Student: The target is a bacterial methicillin resistance protein, with this sequence: MLGDQELEVLRYITDHSPISVRDVAVQFGEPLGLARTTILTVMERLRKKGFLTRTKSGGSFEYAPAVGKQDLMQNLVHDFVSRTLGGSLTPFVAYLSENQNLNEEEVADLQKLLDAMQAKKG

The starting binder is an antibody Fv: VH: QVQLVQSGAEVKKPGASVKVSCKGSGYTFTDAYMHWVRQAPGQRLEWIGEIYPKKDTTRYNQKFKGRVTLTVDISASTAYMELSSLRSEDTAVYYCARQPSHRDYFPIWGQGTLVTVSS VL: DVVMTQSPLSLPVTPGEPASISCRSSQSLYIPDADDVLNWYLQKPGQSPQLLIYGASYRFSGVPDRFSGSGSGTDFTLKISRVEAEDVGVYYCMQSLHDPFTFGQGTKVEIK

Structure prediction before any mutation:
Amino acid sequence: MLGDQELEVLRYITDHSPISVRDVAVQFGEPLGLARTTILTVMERLRKKGFLTRTKSGGSFEYAPAVGKQDLMQNLVHDFVSRTLGGSLTPFVAYLSENQNLNEEEVADLQKLLDAMQAKKG
Amino acid sequence: QVQLVQSGAEVKKPGASVKVSCKGSGYTFTDAYMHWVRQAPGQRLEWIGEIYPKKDTTRYNQKFKGRVTLTVDISASTAYMELSSLRSEDTAVYYCARQPSHRDYFPIWGQGTLVTVSS
Amino acid sequence: DVVMTQSPLSLPVTPGEPASISCRSSQSLYIPDADDVLNWYLQKPGQSPQLLIYGASYRFSGVPDRFSGSGSGTDFTLKISRVEAEDVGVYYCMQSLHDPFTFGQGTKVEIK
């Protein structure tokens, strides 16, 4: 679904949104030798795949993570936890604890996760 | 209030180096880019390069690469431009200019620093 | 390097009259993630440049509405609907899309 470069760009934008293509190109792309047009291509692919939205402000587009793409993000998180973290959720739980302003949909999703985990235990 | 205050005028001999400072105030120094631009007498403005203080990322006009170094001292909210191997054609007013994140323009400029290179 | 060409280079104006400055770039300043990356600056005598217009046509905060920018691609125009004494100085167009960033030669606007 997402290549390594697309995933790295998505993570950067998630941590620094809202953010322009120019900002990503200078802040993230320059150390990797990536031009503004390459960063634009990646960010537009992510937007077309439903991971980013954009809004025009100050003469340029600003990008942010898409609202309501939780199932796509959950699949990426699952794959990351399985392959990279070896199944440990401790860093993920710590992250959720630090972001306590969850909306009703996010709380419902977490409750569904907990319910599924408890069902497996039984 | 956002301000950029530069160091005072310099007189240098050919072959020397000069280091111009630019102190920023009224904003979070690491949230914006600092650019350097020069203007020789009667000439157009000329972009030298930029630095992003938060990541210490630099980009240079290739014309100056090898002679110019951009640095920052975050604790002092100060950017520096050092130009080495000075020539008479480097005589100019040197400006720092702040570029806010998410923008492609420079709304805030320093007052300029005259650097004179004479034998 | 992208060459920015301004016309005219000198523009004497009677107070209250309009002024128009053209700027042409040797390469397109269009990119899909932004409006044309073309800015206009005014440098008043003895002062640093000040931003007037960004994105080819957007007035920067605090800039009087007698200033307007237009154009796209490679051809751009700055207009002053009614020149005032405080508008004298040198006007520069600047592109900040292609490395290195480049400025036009400047247009000196002065009162006749």

Where on the target does it sit?

Tutor: It covers a helical surface that includes Arg22, Asp23, Val26, Gln27, Glu30 and Arg36, plus a hairpin from Lys56 to Glu62. Every structure and binding outcome here is a prediction, with no measurement behind it. Binder residues carry H: or L: for the heavy or light chain, while target residues have no prefix. Numbering runs sequentially along each chain. Each mutant is compared with the parent, the best design so far.

Student: What does H:Thr57 to Ile do in CDR-H2?

Tutor: Computed binding goes up sharply. Threonine rests only against Glu30, whereas isoleucine also reaches Val26, Gln27 and Pro31. The larger nonpolar side chain probably covers this helical patch more fully. This mutant becomes the parent.

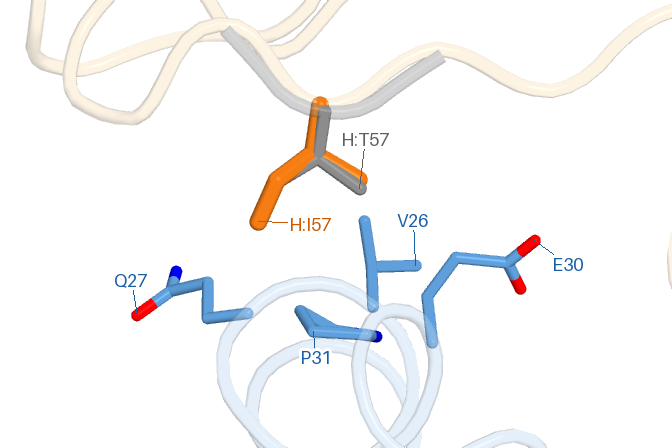
H:Thr57 to Ile, with the old side chain in gray, the new one in orange, and target Val26, Gln27, Glu30 and Pro31 in blue. Here and below, any dashes link polar atoms that lie close in one sampled model; the text counts only contacts that most of the models share.

Student: And H:Tyr33 to Ile, in CDR-H1?

Tutor: Computed binding goes far down. The tyrosine hydrogen-bonds to Asp23 and Gln27 and lies against Asp23 and Val26. The mutant cannot be placed reliably, so its contacts are unknown, but isoleucine lacks both the ring and the hydroxyl that seem to suit this spot.

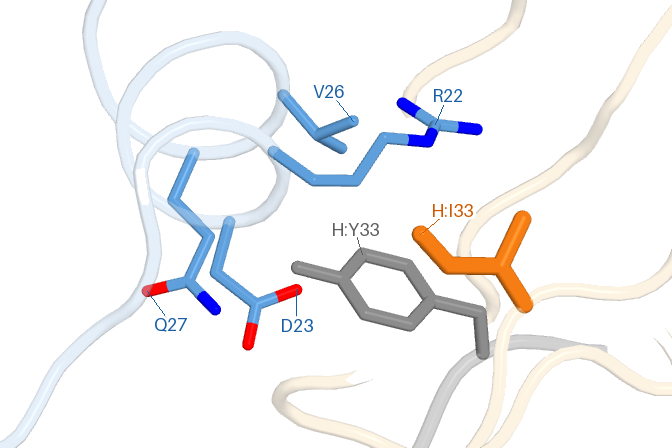
H:Tyr33 to Ile, with target Arg22, Asp23, Val26 and Gln27.

Student: What about H:Arg59 to Tyr, in CDR-H2?

Tutor: It sends computed binding steeply down. The arginine leans on Glu30, although it also sits near the like-charged Arg22. Tyrosine would remove that repulsion, yet no dependable complex emerges. A flexible, positive side chain beside Glu30 may be worth more than the repulsion costs.

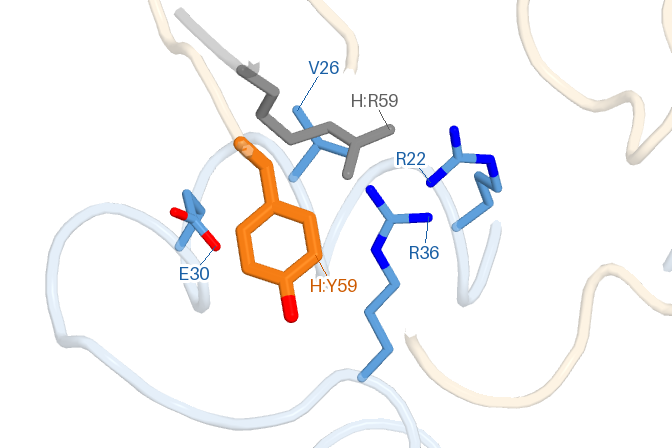
H:Arg59 to Tyr, with target Arg22, Val26, Glu30 and Arg36.

Student: How does H:His102 to Asn fare in CDR-H3?

Tutor: Computed binding goes up, making this the new parent. Both residues hydrogen-bond to the Pro18 backbone, touch Ile19 and Glu62, and use their own backbone to bond with Asp23 and Ser60. Asparagine gives up a side-chain bond to Asp23 but settles against Ser20 and bonds to its backbone. Next door, H:Arg103 gains hydrogen bonds to Ser57. The smaller residue may let the loop seat better.

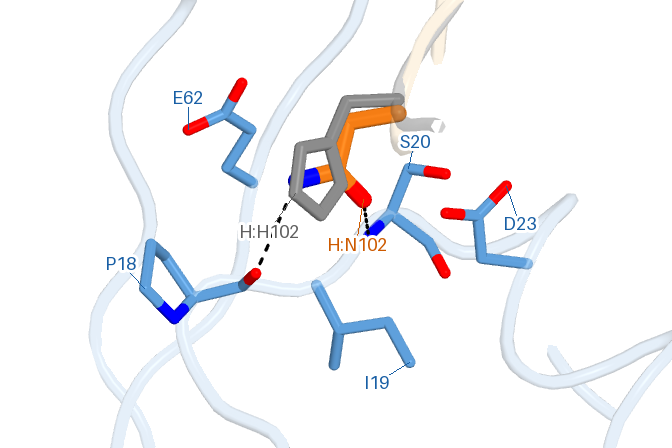
H:His102 to Asn, with target Pro18, Ile19, Ser20, Asp23 and Glu62.

Student: What happens with its neighbor, H:Arg103 to Tyr?

Tutor: Computed binding goes down. Tyrosine still lies on Gly58, but the salt bridge to Glu62 and the hydrogen bonds to Ser57 disappear. H:Asn102 picks up a bond to Glu62, apparently too little to compensate.

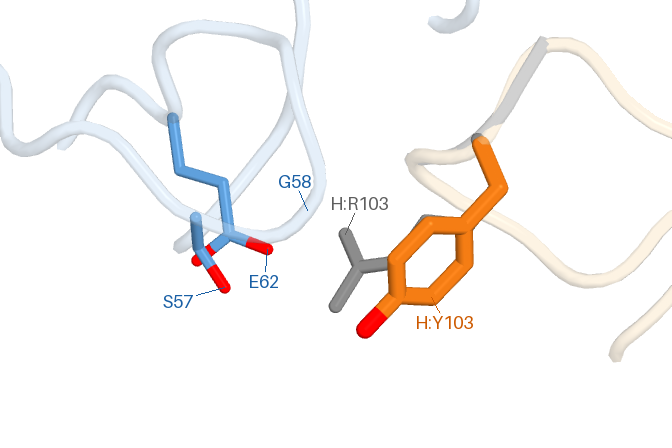
H:Arg103 to Tyr, with target Ser57, Gly58 and Glu62.

Student: And H:Gln99 to Asp, in the same loop?

Tutor: There is a large drop in computed binding. Glutamine hydrogen-bonds to Arg22, so an acid might look attractive, but the mutant has no trustworthy pose. Aspartate may be too short, or may be repelled by H:Glu50, which already pairs with Arg22.

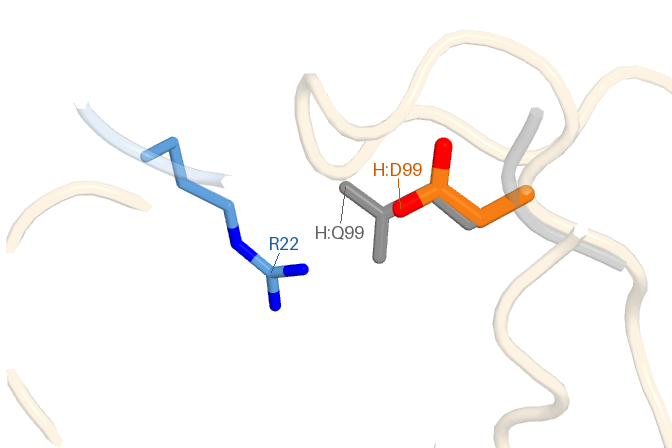
H:Gln99 to Asp, overlaid on the parent's pose, with target Arg22.

Student: In CDR-L1, what comes of L:Asp35 to Gly?

Tutor: Computed binding holds about level, so the parent stays. Aspartate forms a salt bridge with Lys56 and meets Gly59 through packing and a backbone hydrogen bond. Glycine keeps no lasting contact, and H:Arg103 loses its bond to the Ser57 backbone. Meanwhile H:Arg59 gains contact with Val26 and a salt bridge to Glu30, which may offset those losses.

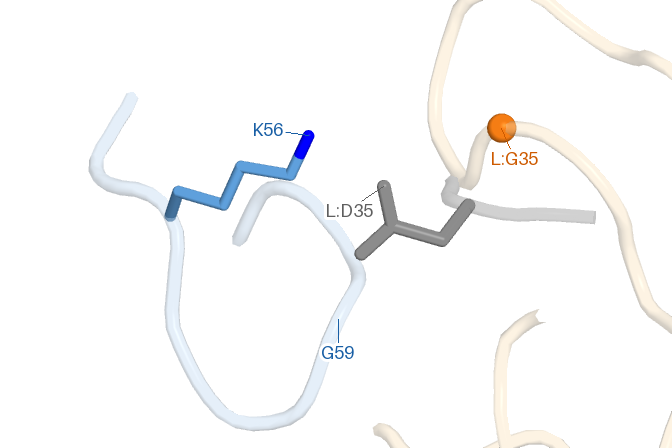
L:Asp35 to Gly, with target Lys56 and Gly59.

Student: Suppose H:Asn102 to Gly comes together with L:Tyr58 to Asn, in CDR-L2?

Tutor: Computed binding hardly moves, and neither substitution is kept. Glycine loses the contacts with Pro18, Ile19, Ser20 and Glu62 but retains the backbone bonds to Asp23 and Ser60. Either residue at L:58 only grazes Gly59. The two effects cannot be separated, but the result suggests that asparagine's advantage over histidine may owe more to size than to its particular bonds.

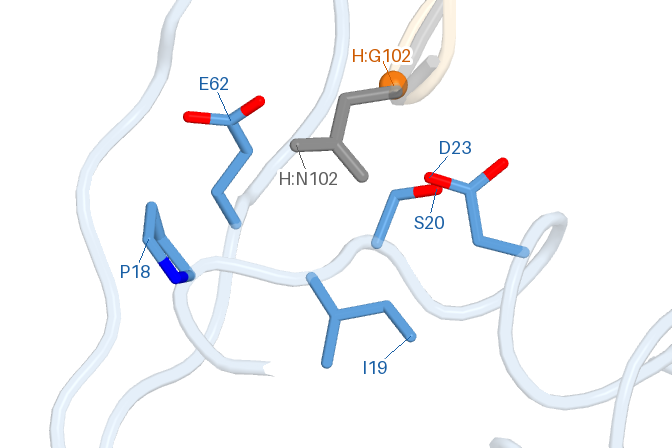
H:Asn102 to Gly, with target Pro18, Ile19, Ser20, Asp23 and Glu62.

Student: What about L:Asp35 to Asn?

Tutor: It leaves computed binding essentially unchanged. Asparagine preserves both Gly59 contacts but loses the Lys56 salt bridge, and H:Arg103 drops a bond to Ser57. Together with the glycine mutant, this suggests that the charge here is dispensable. The parent keeps its aspartate.

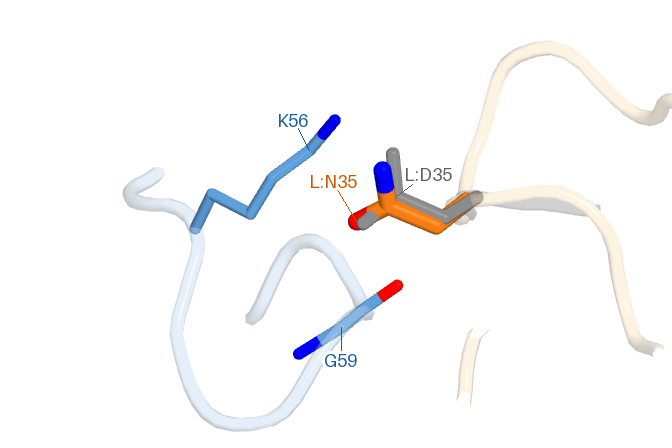
L:Asp35 to Asn, with target Lys56 and Gly59.

Student: How does H:Tyr33 to Trp turn out?

Tutor: Computed binding falls a long way, and no convincing pose remains. Tryptophan is aromatic, but it is bulkier and lacks the hydroxyl that tyrosine offers Asp23 and Gln27. Since isoleucine also fares badly, the position seems to need tyrosine's particular shape and polar tip.

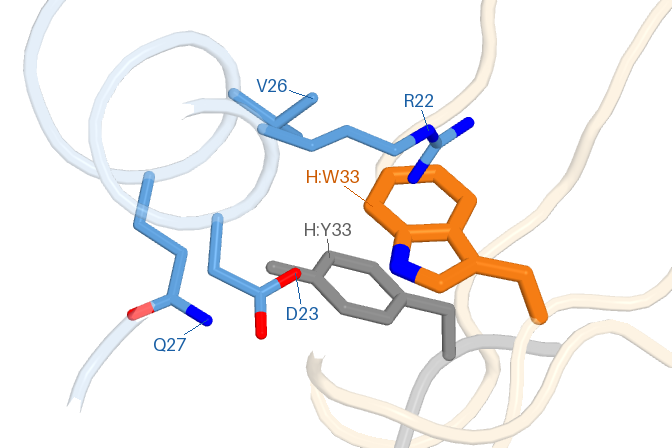
H:Tyr33 to Trp, with target Arg22, Asp23, Val26 and Gln27.

Student: And the same substitution in CDR-H2, H:Tyr52 to Trp?

Tutor: Computed binding stays much the same, and the parent stands. Tryptophan still rests on Gln27, without tyrosine's hydrogen bond to it. H:Lys55 also loses its bond to the Gln27 backbone, and H:Ile57 its contact with Val26. The broad ring may supply enough packing to cover these losses.

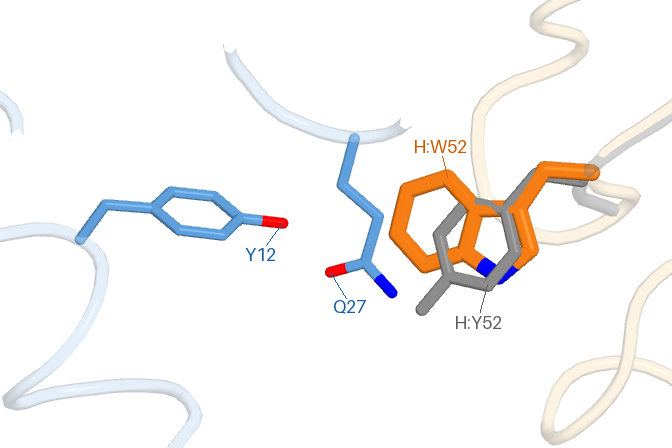
H:Tyr52 to Trp, with target Tyr12 and Gln27.

Student: What does H:Tyr52 to Leu give?

Tutor: Here computed binding goes down. Leucine touches Gln27 and loses the same contacts as the tryptophan mutant, but H:Ile57 now also leaves Glu30. H:Lys55 gains a bond to His16. An aromatic ring at H:52 may help hold the loop against the helix.

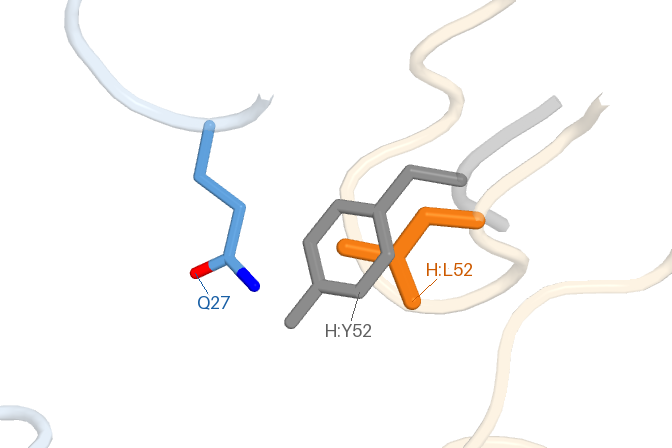
H:Tyr52 to Leu, with target Gln27.

Student: How about L:Pro32 to Ile, in CDR-L1?

Tutor: There is no real change in computed binding, so proline stays. Isoleucine keeps the contact with Leu40 and adds one with Glu44. Touching a charged residue with a nonpolar side chain probably earns little here.

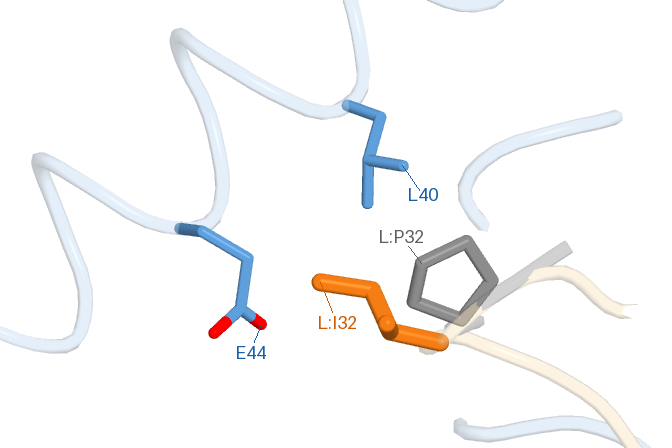
L:Pro32 to Ile, with target Leu40 and Glu44.

Student: What happens with H:Ser101 to Leu plus H:Asp104 to Glu, in CDR-H3?

Tutor: Computed binding goes up, and both are carried forward. Glutamate keeps the salt bridge to Arg36 and also reaches Arg22. Serine only brushes Asp23, and leucine only brushes Asp23 and Gln27. Elsewhere, H:Arg59 gains contact with Val26, while the hydrogen bonds from H:Tyr52 to Gln27 and from the H:Asn102 backbone to Ser60 vanish. The longer acid may fit better near the two target arginines, but neither substitution appears alone, so the credit belongs to the pair.

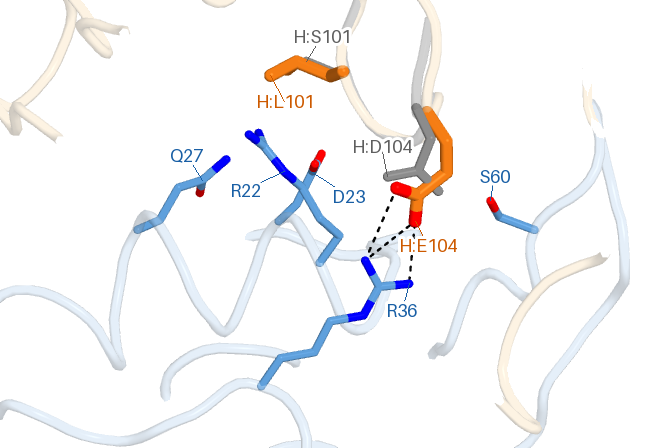
H:Ser101 to Leu and H:Asp104 to Glu, with target Arg22, Asp23, Gln27, Arg36 and Ser60.

Student: Which design ranks highest overall?

Tutor: The one combining H:Ile57, H:Leu101, H:Asn102 and H:Glu104. Its computed binding is far above that of the start, and its interface is predicted with confidence. Its sequence is: VH: QVQLVQSGAEVKKPGASVKVSCKGSGYTFTDAYMHWVRQAPGQRLEWIGEIYPKKDITRYNQKFKGRVTLTVDISASTAYMELSSLRSEDTAVYYCARQPLNREYFPIWGQGTLVTVSS VL: DVVMTQSPLSLPVTPGEPASISCRSSQSLYIPDADDVLNWYLQKPGQSPQLLIYGASYRFSGVPDRFSGSGSGTDFTLKISRVEAEDVGVYYCMQSLHDPFTFGQGTKVEIK

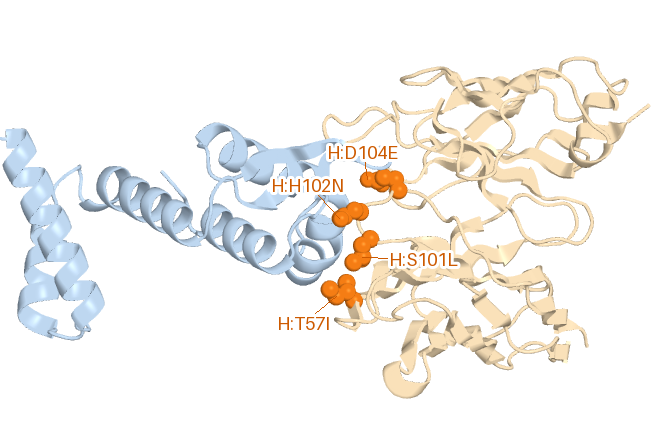
The whole final complex, with the target in pale blue, the binder in pale orange, and side chains that differ from the start as orange spheres.

Student: So what does this target want from a binder?

Tutor: Along the helix from Arg22 to Pro31, the predictions favor tyrosine at H:33, a nonpolar side chain such as isoleucine at H:57, an aromatic ring at H:52 and arginine at H:59. Arg22 is met by H:Glu50 and the neutral H:Gln99.

In CDR-H3, they favor a compact residue at H:102, arginine at H:103 facing Glu62, and H:Leu101 together with H:Glu104. The latter shares Arg36 with L:Asp33, whose own contribution is untested. L:32 and L:35 tolerate the substitutions tried, without gain.

The changes to avoid are those that cost the most computed binding: replacing H:Tyr33 with isoleucine or tryptophan, trading H:Arg59 for tyrosine, and shortening H:Gln99 to aspartate. The latter two look sensible from Arg22's charge alone, so a side chain's reach and its other neighbors deserve as much attention as its charge.